# Tuning a nanobody against a reverse transcriptase-like protein

Our target was a reverse transcriptase-like protein from Aerococcaceae, possibly a single domain of it. The site spanned helices and a loop, and it was rich in charged side chains, with a tyrosine and a small hydrophobic patch among them.

Here is the target: MLKIYIDAAFQSKTRTAGLAIIINDDGQQTPYKIRIEDVYDNHQAEFFALDQVLKLLEVNEQLDETLFIHSDSKIVVQSVQKSYVKEEHYREILKRILMRLEKAPLAFIKWIPEKENRGADQLAKQALHQQGKLMSWIE

And here is the nanobody we started from: EVKLVESGGGLVQPGGSLRLSCAASGSKSPFKFMGWYRQTPGKQRDLVADISSDGDTAYGDSVKGRFTISRDNTKNTVYLQMNSLKPEDTAVYYCYGFLGLRGEYWGQGTQVTVSS

A model of the two together, with the target as the first chain:
Amino acid sequence: MLKIYIDAAFQSKTRTAGLAIIINDDGQQTPYKIRIEDVYDNHQAEFFALDQVLKLLEVNEQLDETLFIHSDSKIVVQSVQKSYVKEEHYREILKRILMRLEKAPLAFIKWIPEKENRGADQLAKQALHQQGKLMSWIE
Amino acid sequence: EVKLVESGGGLVQPGGSLRLSCAASGSKSPFKFMGWYRQTPGKQRDLVADISSDGDTAYGDSVKGRFTISRDNTKNTVYLQMNSLKPEDTAVYYCYGFLGLRGEYWGQGTQVTVSS
């Protein structure tokens, strides 16, 4: 069973984002940070964080685990639960997310308040500012 | 095996109307969303409209208020009512559908030409 926390930090002036992933496996916590460019807005960055954690889990052959995914982005959580999003800029990312979630039969996504996601928030800001070790974008 | 078959394209005068249809076959599961993209030569395909299985819709900015998308899940068919057509609506219109893990599917395209 994996408890997963994601967040993103977006800088509109540079159109850059820091993505944060925290995977908790039986009390052992592993943080990941990714910095990306050419991001449309803060919501797209939150979608990218979910896309990247699912790619990471796929590479590690963990999509069949029990996954509890936590996000403070209402639009990400709602879009996944409805399998649809109106905003075109999020459409391609949502399609990739939905395709991988069909390979993850025990995956659940839940909205949490920002104050309950402070660890992921700090990691996302570190990624945005290139602090510490960054993981490369997963294709 | 999965096919999208478009109909209803053609030549129309400015201010006129057309109705496009796209029938899907070869899938027992409904598409998560279906819709229409359009393309002019030398440009990428742009979203015209799409609709989810639950009836949520999205429209490209240039067609809002003029085009209406609808869906009949029992016939696995999507329709695009195009009103107040303009010369800039001239394009090849592609039906599109997304099934999830089975991926995305495109029709062959139908030409819409808006000209005097």

Every structure and binding outcome here was estimated by computation, and none was measured. I have numbered each chain sequentially, without an antibody numbering scheme.

In the starting model, the binder's CDR2 gathered around target Y84, with D50 and D56 forming salt bridges to target R91 and K82, respectively. From CDR1, F33 also met that tyrosine, while K32 paired with target E102. CDR3 lay along the target helix from K95 to K103. Each variant was built on the running best and compared with it.

## 1. F98W/E104R

After F98W/E104R, the predicted affinity for the target was far lower. In CDR3, F98 had rested against target K95, L98 and M99, and E104 had formed a salt bridge with the same lysine. The variant had no reliable pose, so we can only infer that arginine repelled the lysine, or that tryptophan was too bulky. The starting design stayed.

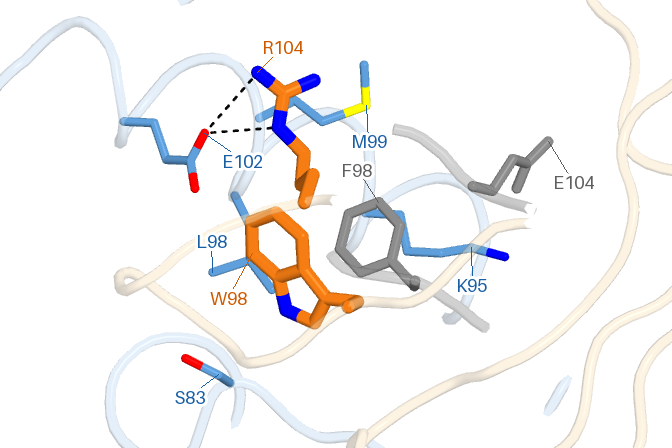
F98W/E104R near target K95, L98 and M99, with old side chains in gray, new ones in orange and target residues in blue. These views use one predicted model apiece and draw its polar contacts as dashes; the text goes by what most predictions agree on, which may be fewer bonds.

## 2. S52R/L99F

The S52R/L99F form of the binder was predicted to grip the target far less tightly. Binder S52 had sat against target Y84, while binder L99 only grazed target E102. A long arginine may have crowded the tyrosine, though there was no trustworthy complex to inspect. Neither mutation was kept.

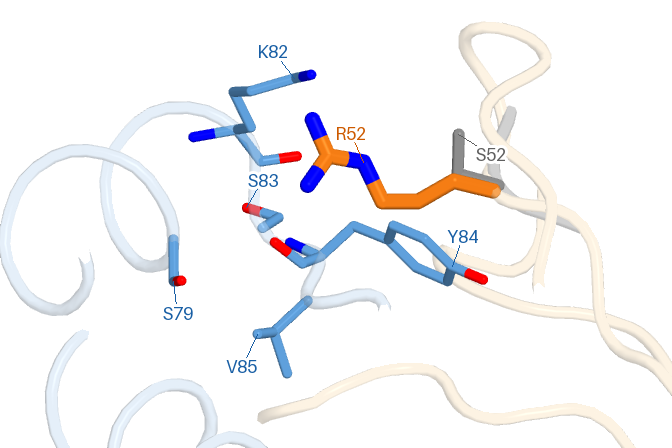
S52R, laid onto the earlier pose, beside target K82, S83 and Y84.

## 3. T57Y/A58M

With T57Y/A58M in place, the running best was outperformed in predicted binding. At CDR2 position 58, methionine kept alanine's backbone hydrogen bond to target Y84 and its contact with K86, and also reached target E87 and E88. Binder residue 57 stayed at the fringe of the interface. Wider coverage of the target loop seemed the likelier explanation, but the mutations came together, and both were carried forward.

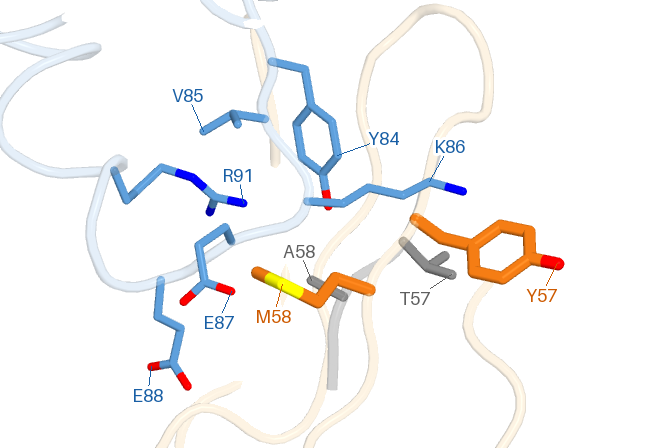
T57Y/A58M with target Y84, K86, E87 and E88.

## 4. F33L/S52F

F33L/S52F was predicted to strongly disfavor complex formation. The ring of binder F33 had touched target Y84, R91 and K95, with binder S52 against the same tyrosine. Shrinking one neighbor of that tyrosine while greatly enlarging another gave no dependable pose, perhaps because position 52 had no room for a ring. The pair was dropped.

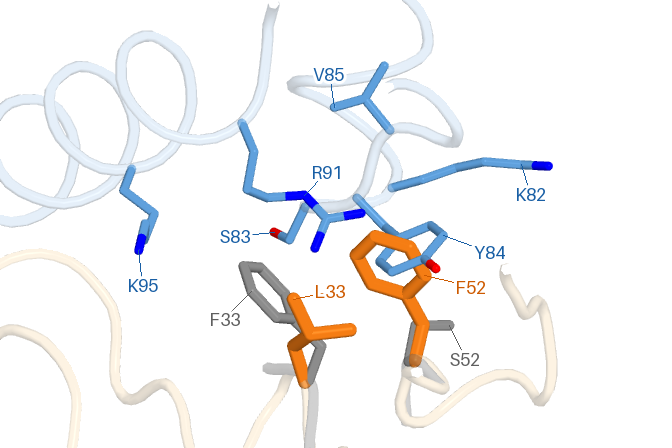
F33L/S52F, placed on the earlier pose, near target Y84, R91 and K95.

## 5. F33I/S52G

Binding was modelled for F33I/S52G, and the pair helped. Binder I33 still met target Y84 and R91 but no longer reached K95, and binder G52 only brushed the tyrosine. So the contacts alone did not explain the gain. Smaller side chains, or glycine's flexible backbone, may have let the loops settle more comfortably. Both mutations joined the running best.

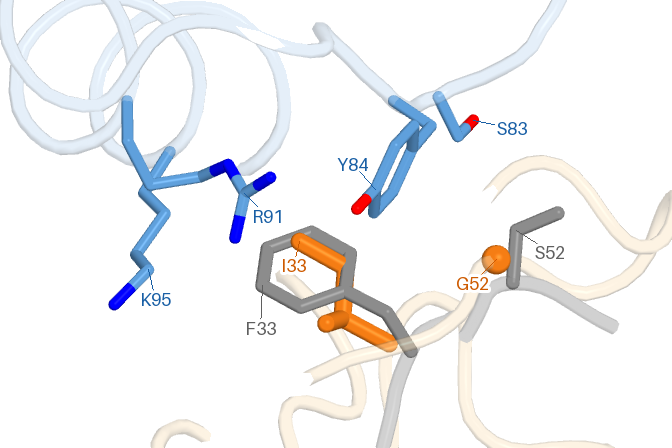
F33I/S52G with target Y84, R91 and K95.

## 6. I33M/Y57T

Against the running best, the I33M/Y57T variant lost on predicted affinity. Methionine restored the contact with target K95, while threonine, like tyrosine before it, hardly touched target Y84 and K86. Notice that an extra contact did not guarantee a gain. The stiffer isoleucine, or binder Y57, may have helped shape the loops, and both stayed.

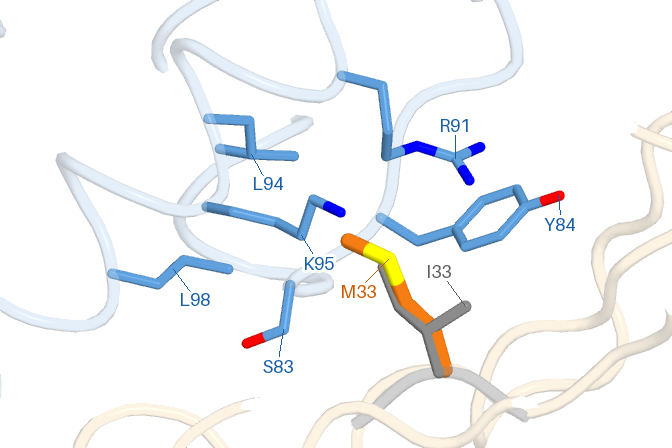
I33M among target Y84, R91 and K95.

## 7. K32Y/I51F

After K32Y/I51F, the computed affinity was lower. At binder position 32, a salt bridge to target E102 gave way to a hydrogen bond and packing. Position 51 remained marginal to the interface, and binder L101 gained a contact with target M99. Losing the charge pair may have outweighed those additions, or phenylalanine may have disturbed CDR2. The variant was set aside.

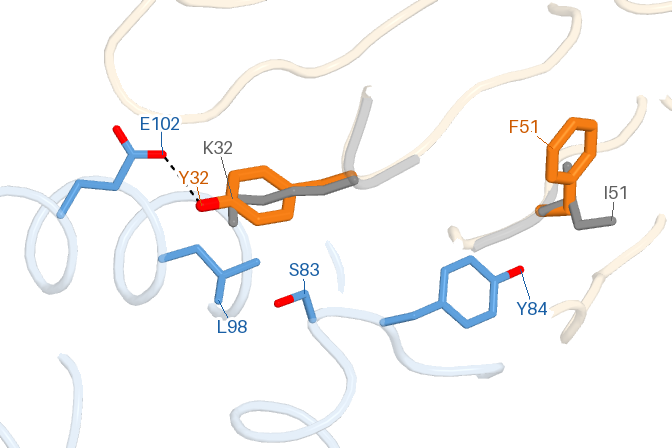
K32Y/I51F with target S83, Y84 and E102.

## 8. G52P/Y96F

The G52P/Y96F form was expected to hold the target much less tightly. Phenylalanine lacked the hydroxyl of binder Y96, which had hydrogen-bonded to target K95, and proline restricted the CDR2 backbone beside target Y84. Either could explain why no convincing complex emerged, and neither was retained.

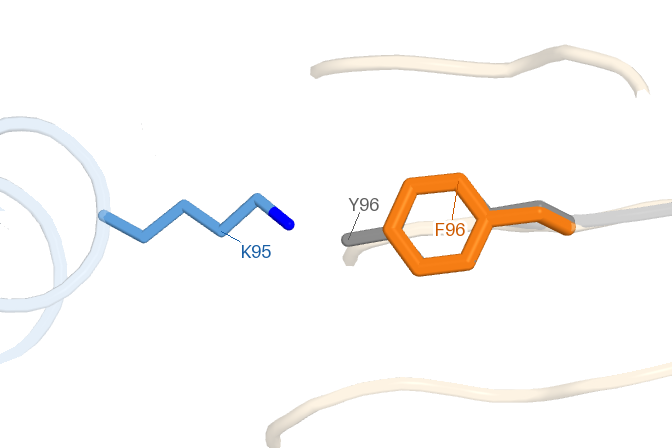
Y96F, overlaid on the earlier pose, beside target K95.

## 9. D56Y/M58R

When D56Y/M58R went in, the running best remained by far the better predicted binder. Binder D56 had paired with target K82 and leaned on Y84 and K86, while binder M58 lay along target K86 to E88. The variant could not be placed reliably. Losing the salt bridge was a plausible cause, but this pair could not tell us what either mutation did alone.

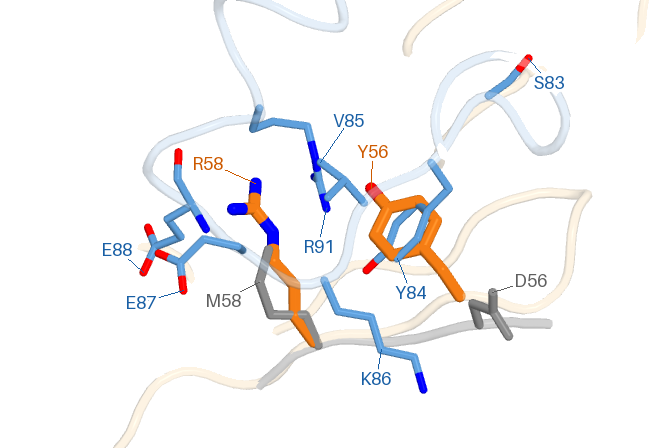
D56Y/M58R, set onto the earlier pose, near target Y84, K86 and E88.

## 10. I51Y/G100R

I51Y/G100R likely disfavored complex formation, and by a large computed margin. Binder I51 had only skimmed target Y84, and binder G100 had done likewise at target M99 and E102, so lost contacts explained little. With no firm pose to examine, I can only suggest that the larger side chains clashed or reshaped their loops. Both were discarded.

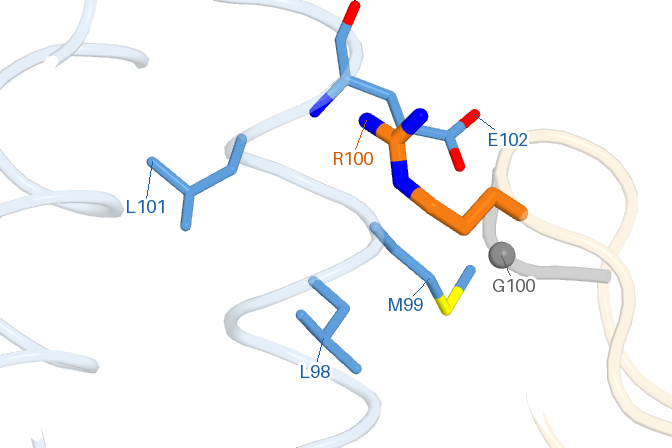
G100R, laid onto the earlier pose, near target L98, M99 and E102.

## 11. D56Q/L99W

Binding was computed for D56Q/L99W, and the pair hurt it. Neutral glutamine stayed against target Y84 and K86 but lost the salt bridge to K82. Tryptophan made no lasting contact where leucine had grazed target E102. Elsewhere, binder L47 lost touch with target E88, and binder L101 lost its backbone hydrogen bond to target E102. Both ends of the interface seemed to loosen, and the running best stood.

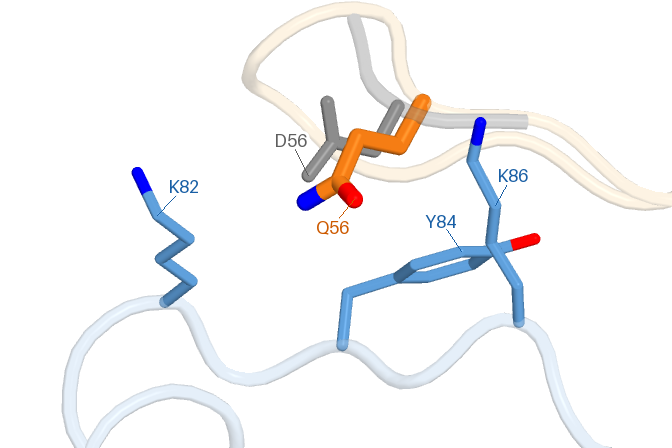
D56Q with target K82, Y84 and K86.

## 12. M58R/R102A

Against the running best, the M58R/R102A variant won on predicted affinity. Binder R58 kept the backbone hydrogen bond to target Y84, and added a salt bridge to target E88 and a hydrogen bond to the backbone of K86. These may have outweighed its closeness to the positive target R91 and some lost packing, including that of binder L47 on target E88 and binder D56 on target K86.

Binder position 102 had no stable contact before or after, though an indirect contribution remained possible. Both mutations were kept. Recall that M58R fared badly alongside D56Y, which now looked the likelier culprit in that pair.

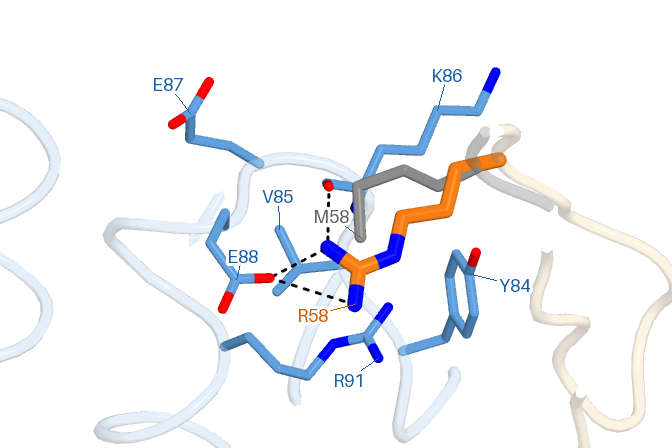
M58R with target Y84, K86, E88 and R91.

## 13. I51Y/R58P

After I51Y/R58P, the modelled affinity fell sharply. Proline could offer neither arginine's salt bridge to target E88 nor a backbone NH for hydrogen bonding. Tyrosine again added bulk at binder position 51, which had scarcely met the target. Either might have distorted CDR2. No credible pose was found, and the pair was dropped.

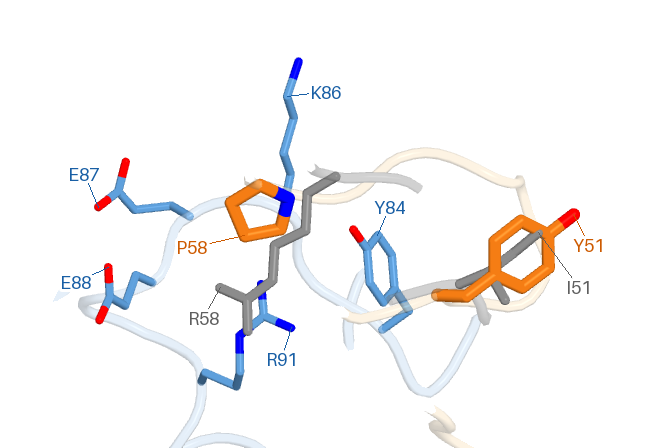
I51Y/R58P with target Y84, K86 and E88.

## 14. D56N/L101I

The D56N/L101I form was predicted to grip far more loosely. Both mutations looked conservative, yet the complex could not be modelled with confidence. Asparagine removed the charge that had paired with target K82. Isoleucine moved a branch next to the backbone, where binder L101 had hydrogen-bonded to target E102 while resting against it and K103. Either could have mattered, and neither went forward.

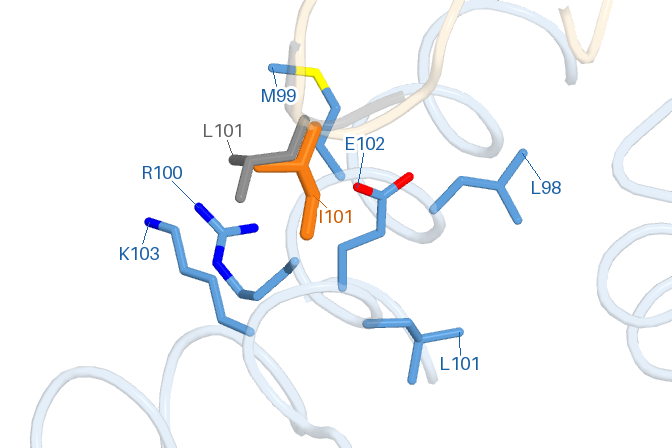
Binder L101I, placed on the earlier pose, near target M99, E102 and K103.

## 15. R58A/L101A

With R58A/L101A as the challenger, the running best was much the better predicted binder, and it stayed. Both alanines kept their backbone hydrogen bonds, to target Y84 and E102. But position 58 lost its salt bridge to target E88 and its hydrogen bond to K86, position 101 no longer reached target K103, and binder I33 slipped off target R91. Backbone bonds apparently could not make up for the missing side chains.

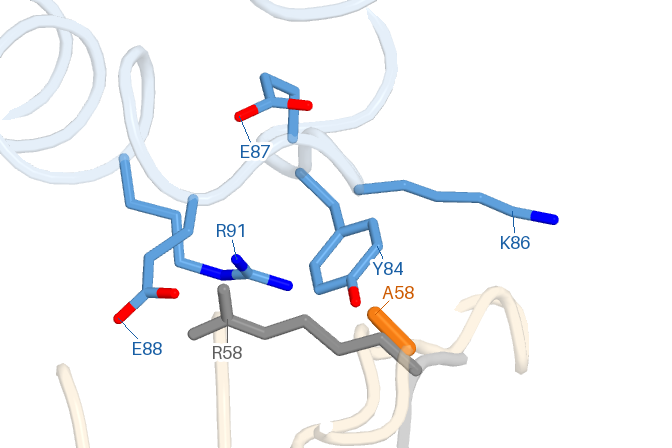
R58A with target Y84, K86, E88 and R91.

## 16. D56L/R58D

D56L/R58D was expected to weigh heavily against complex formation. It removed the binder's salt bridges to target K82 and E88 at once, and put a negative charge where arginine had faced that glutamate. Lost attraction and new repulsion could account for the lack of a settled pose. The running best was unchanged.

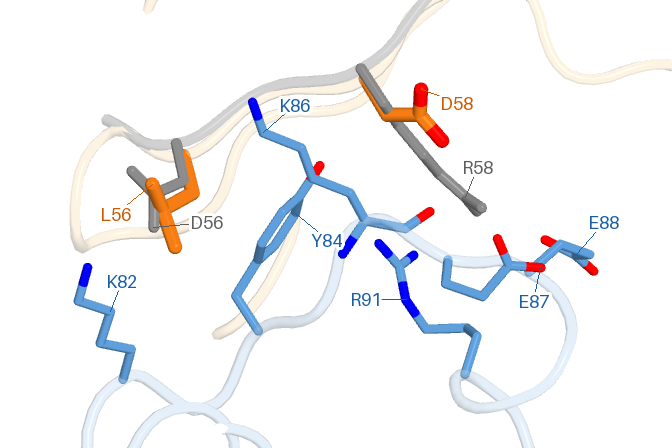
D56L/R58D, overlaid on the earlier pose, near target K82, Y84 and E88.

## 17. D50S/G52S

Binding was estimated for D50S/G52S, which hurt the prediction badly. Binder D50 had hydrogen-bonded to target Y84 and paired with R91, while binder G52 lay lightly beside the tyrosine. No reliable pose remained. Since earlier designs had accommodated serine at 52, I suspected the lost aspartate more, though it was not tested alone. Neither mutation was kept.

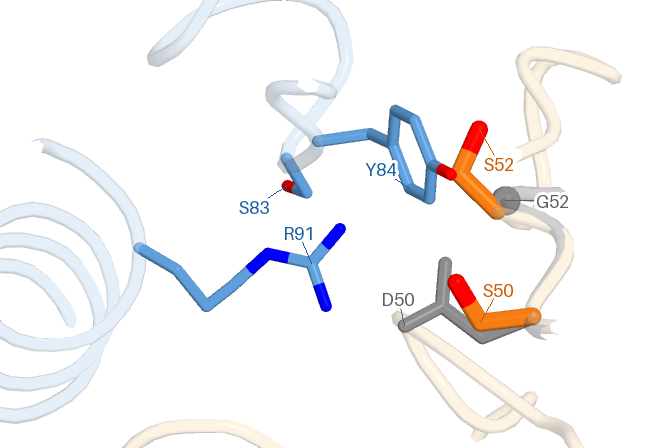
D50S/G52S, set onto the earlier pose, beside target S83, Y84 and R91.

## 18. D56Q/R58L

Against the running best, the D56Q/R58L variant lost on computed affinity. Glutamine touched target Y84 and K86, and leucine touched target K86 and E88, but the salt bridges to K82 and E88 were gone. So were the hydrogen bond to the K86 backbone and binder I33's contact with target R91. Packing seemed a poor substitute for complementary charge here, and the variant was set aside.

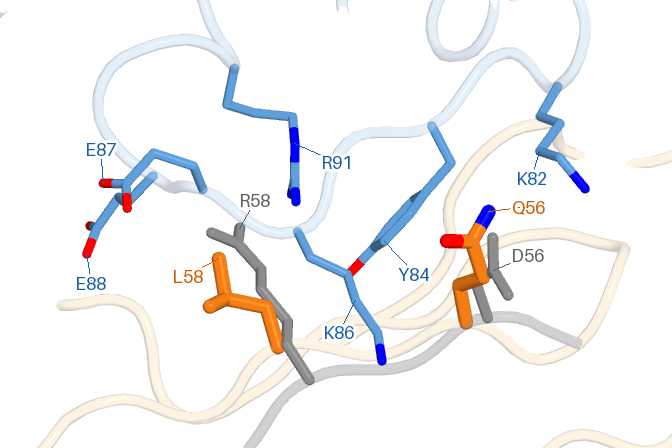
D56Q/R58L with target K82, Y84, K86 and E88.

## What this target wanted

The best design overall was variant 12: EVKLVESGGGLVQPGGSLRLSCAASGSKSPFKIMGWYRQTPGKQRDLVADIGSDGDYRYGDSVKGRFTISRDNTKNTVYLQMNSLKPEDTAVYYCYGFLGLAGEYWGQGTQVTVSS

It differed from the start by F33I/S52G/T57Y/A58R/R102A, had a confidently modelled interface, and was predicted to bind far better than the starting nanobody.

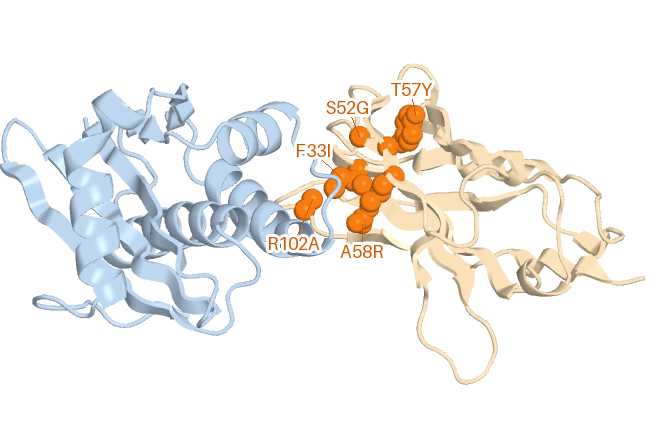
The whole final complex, with the target in pale blue, the binder in pale orange and the side chains that differ from the start as orange spheres.

So what should you take away? Mutations always came in pairs, so lessons about single positions are inferences. Above all, the predictions favored a CDR2 that surrounded target Y84 and matched the nearby charges: aspartate at 50 for target R91, aspartate at 56 for target K82, and arginine at 58 for target E88. Beside that tyrosine, they favored isoleucine at binder position 33 together with glycine at 52.

Along the helix, the favored design used binder K32 to pair with target E102, and the hydroxyl of binder Y96 and the charge of E104 to hold target K95. Binder F98 covered the hydrophobic patch at target L98 and M99, and binder L101 lay against target E102 and K103.

The predictions went against variants that put aromatics at binder position 51, bulk or proline at 52, arginine at 100, or proline or an acid at 58. Most consistently, they favored preserving charge pairs, since every variant that gave up a salt bridge was predicted to bind less well.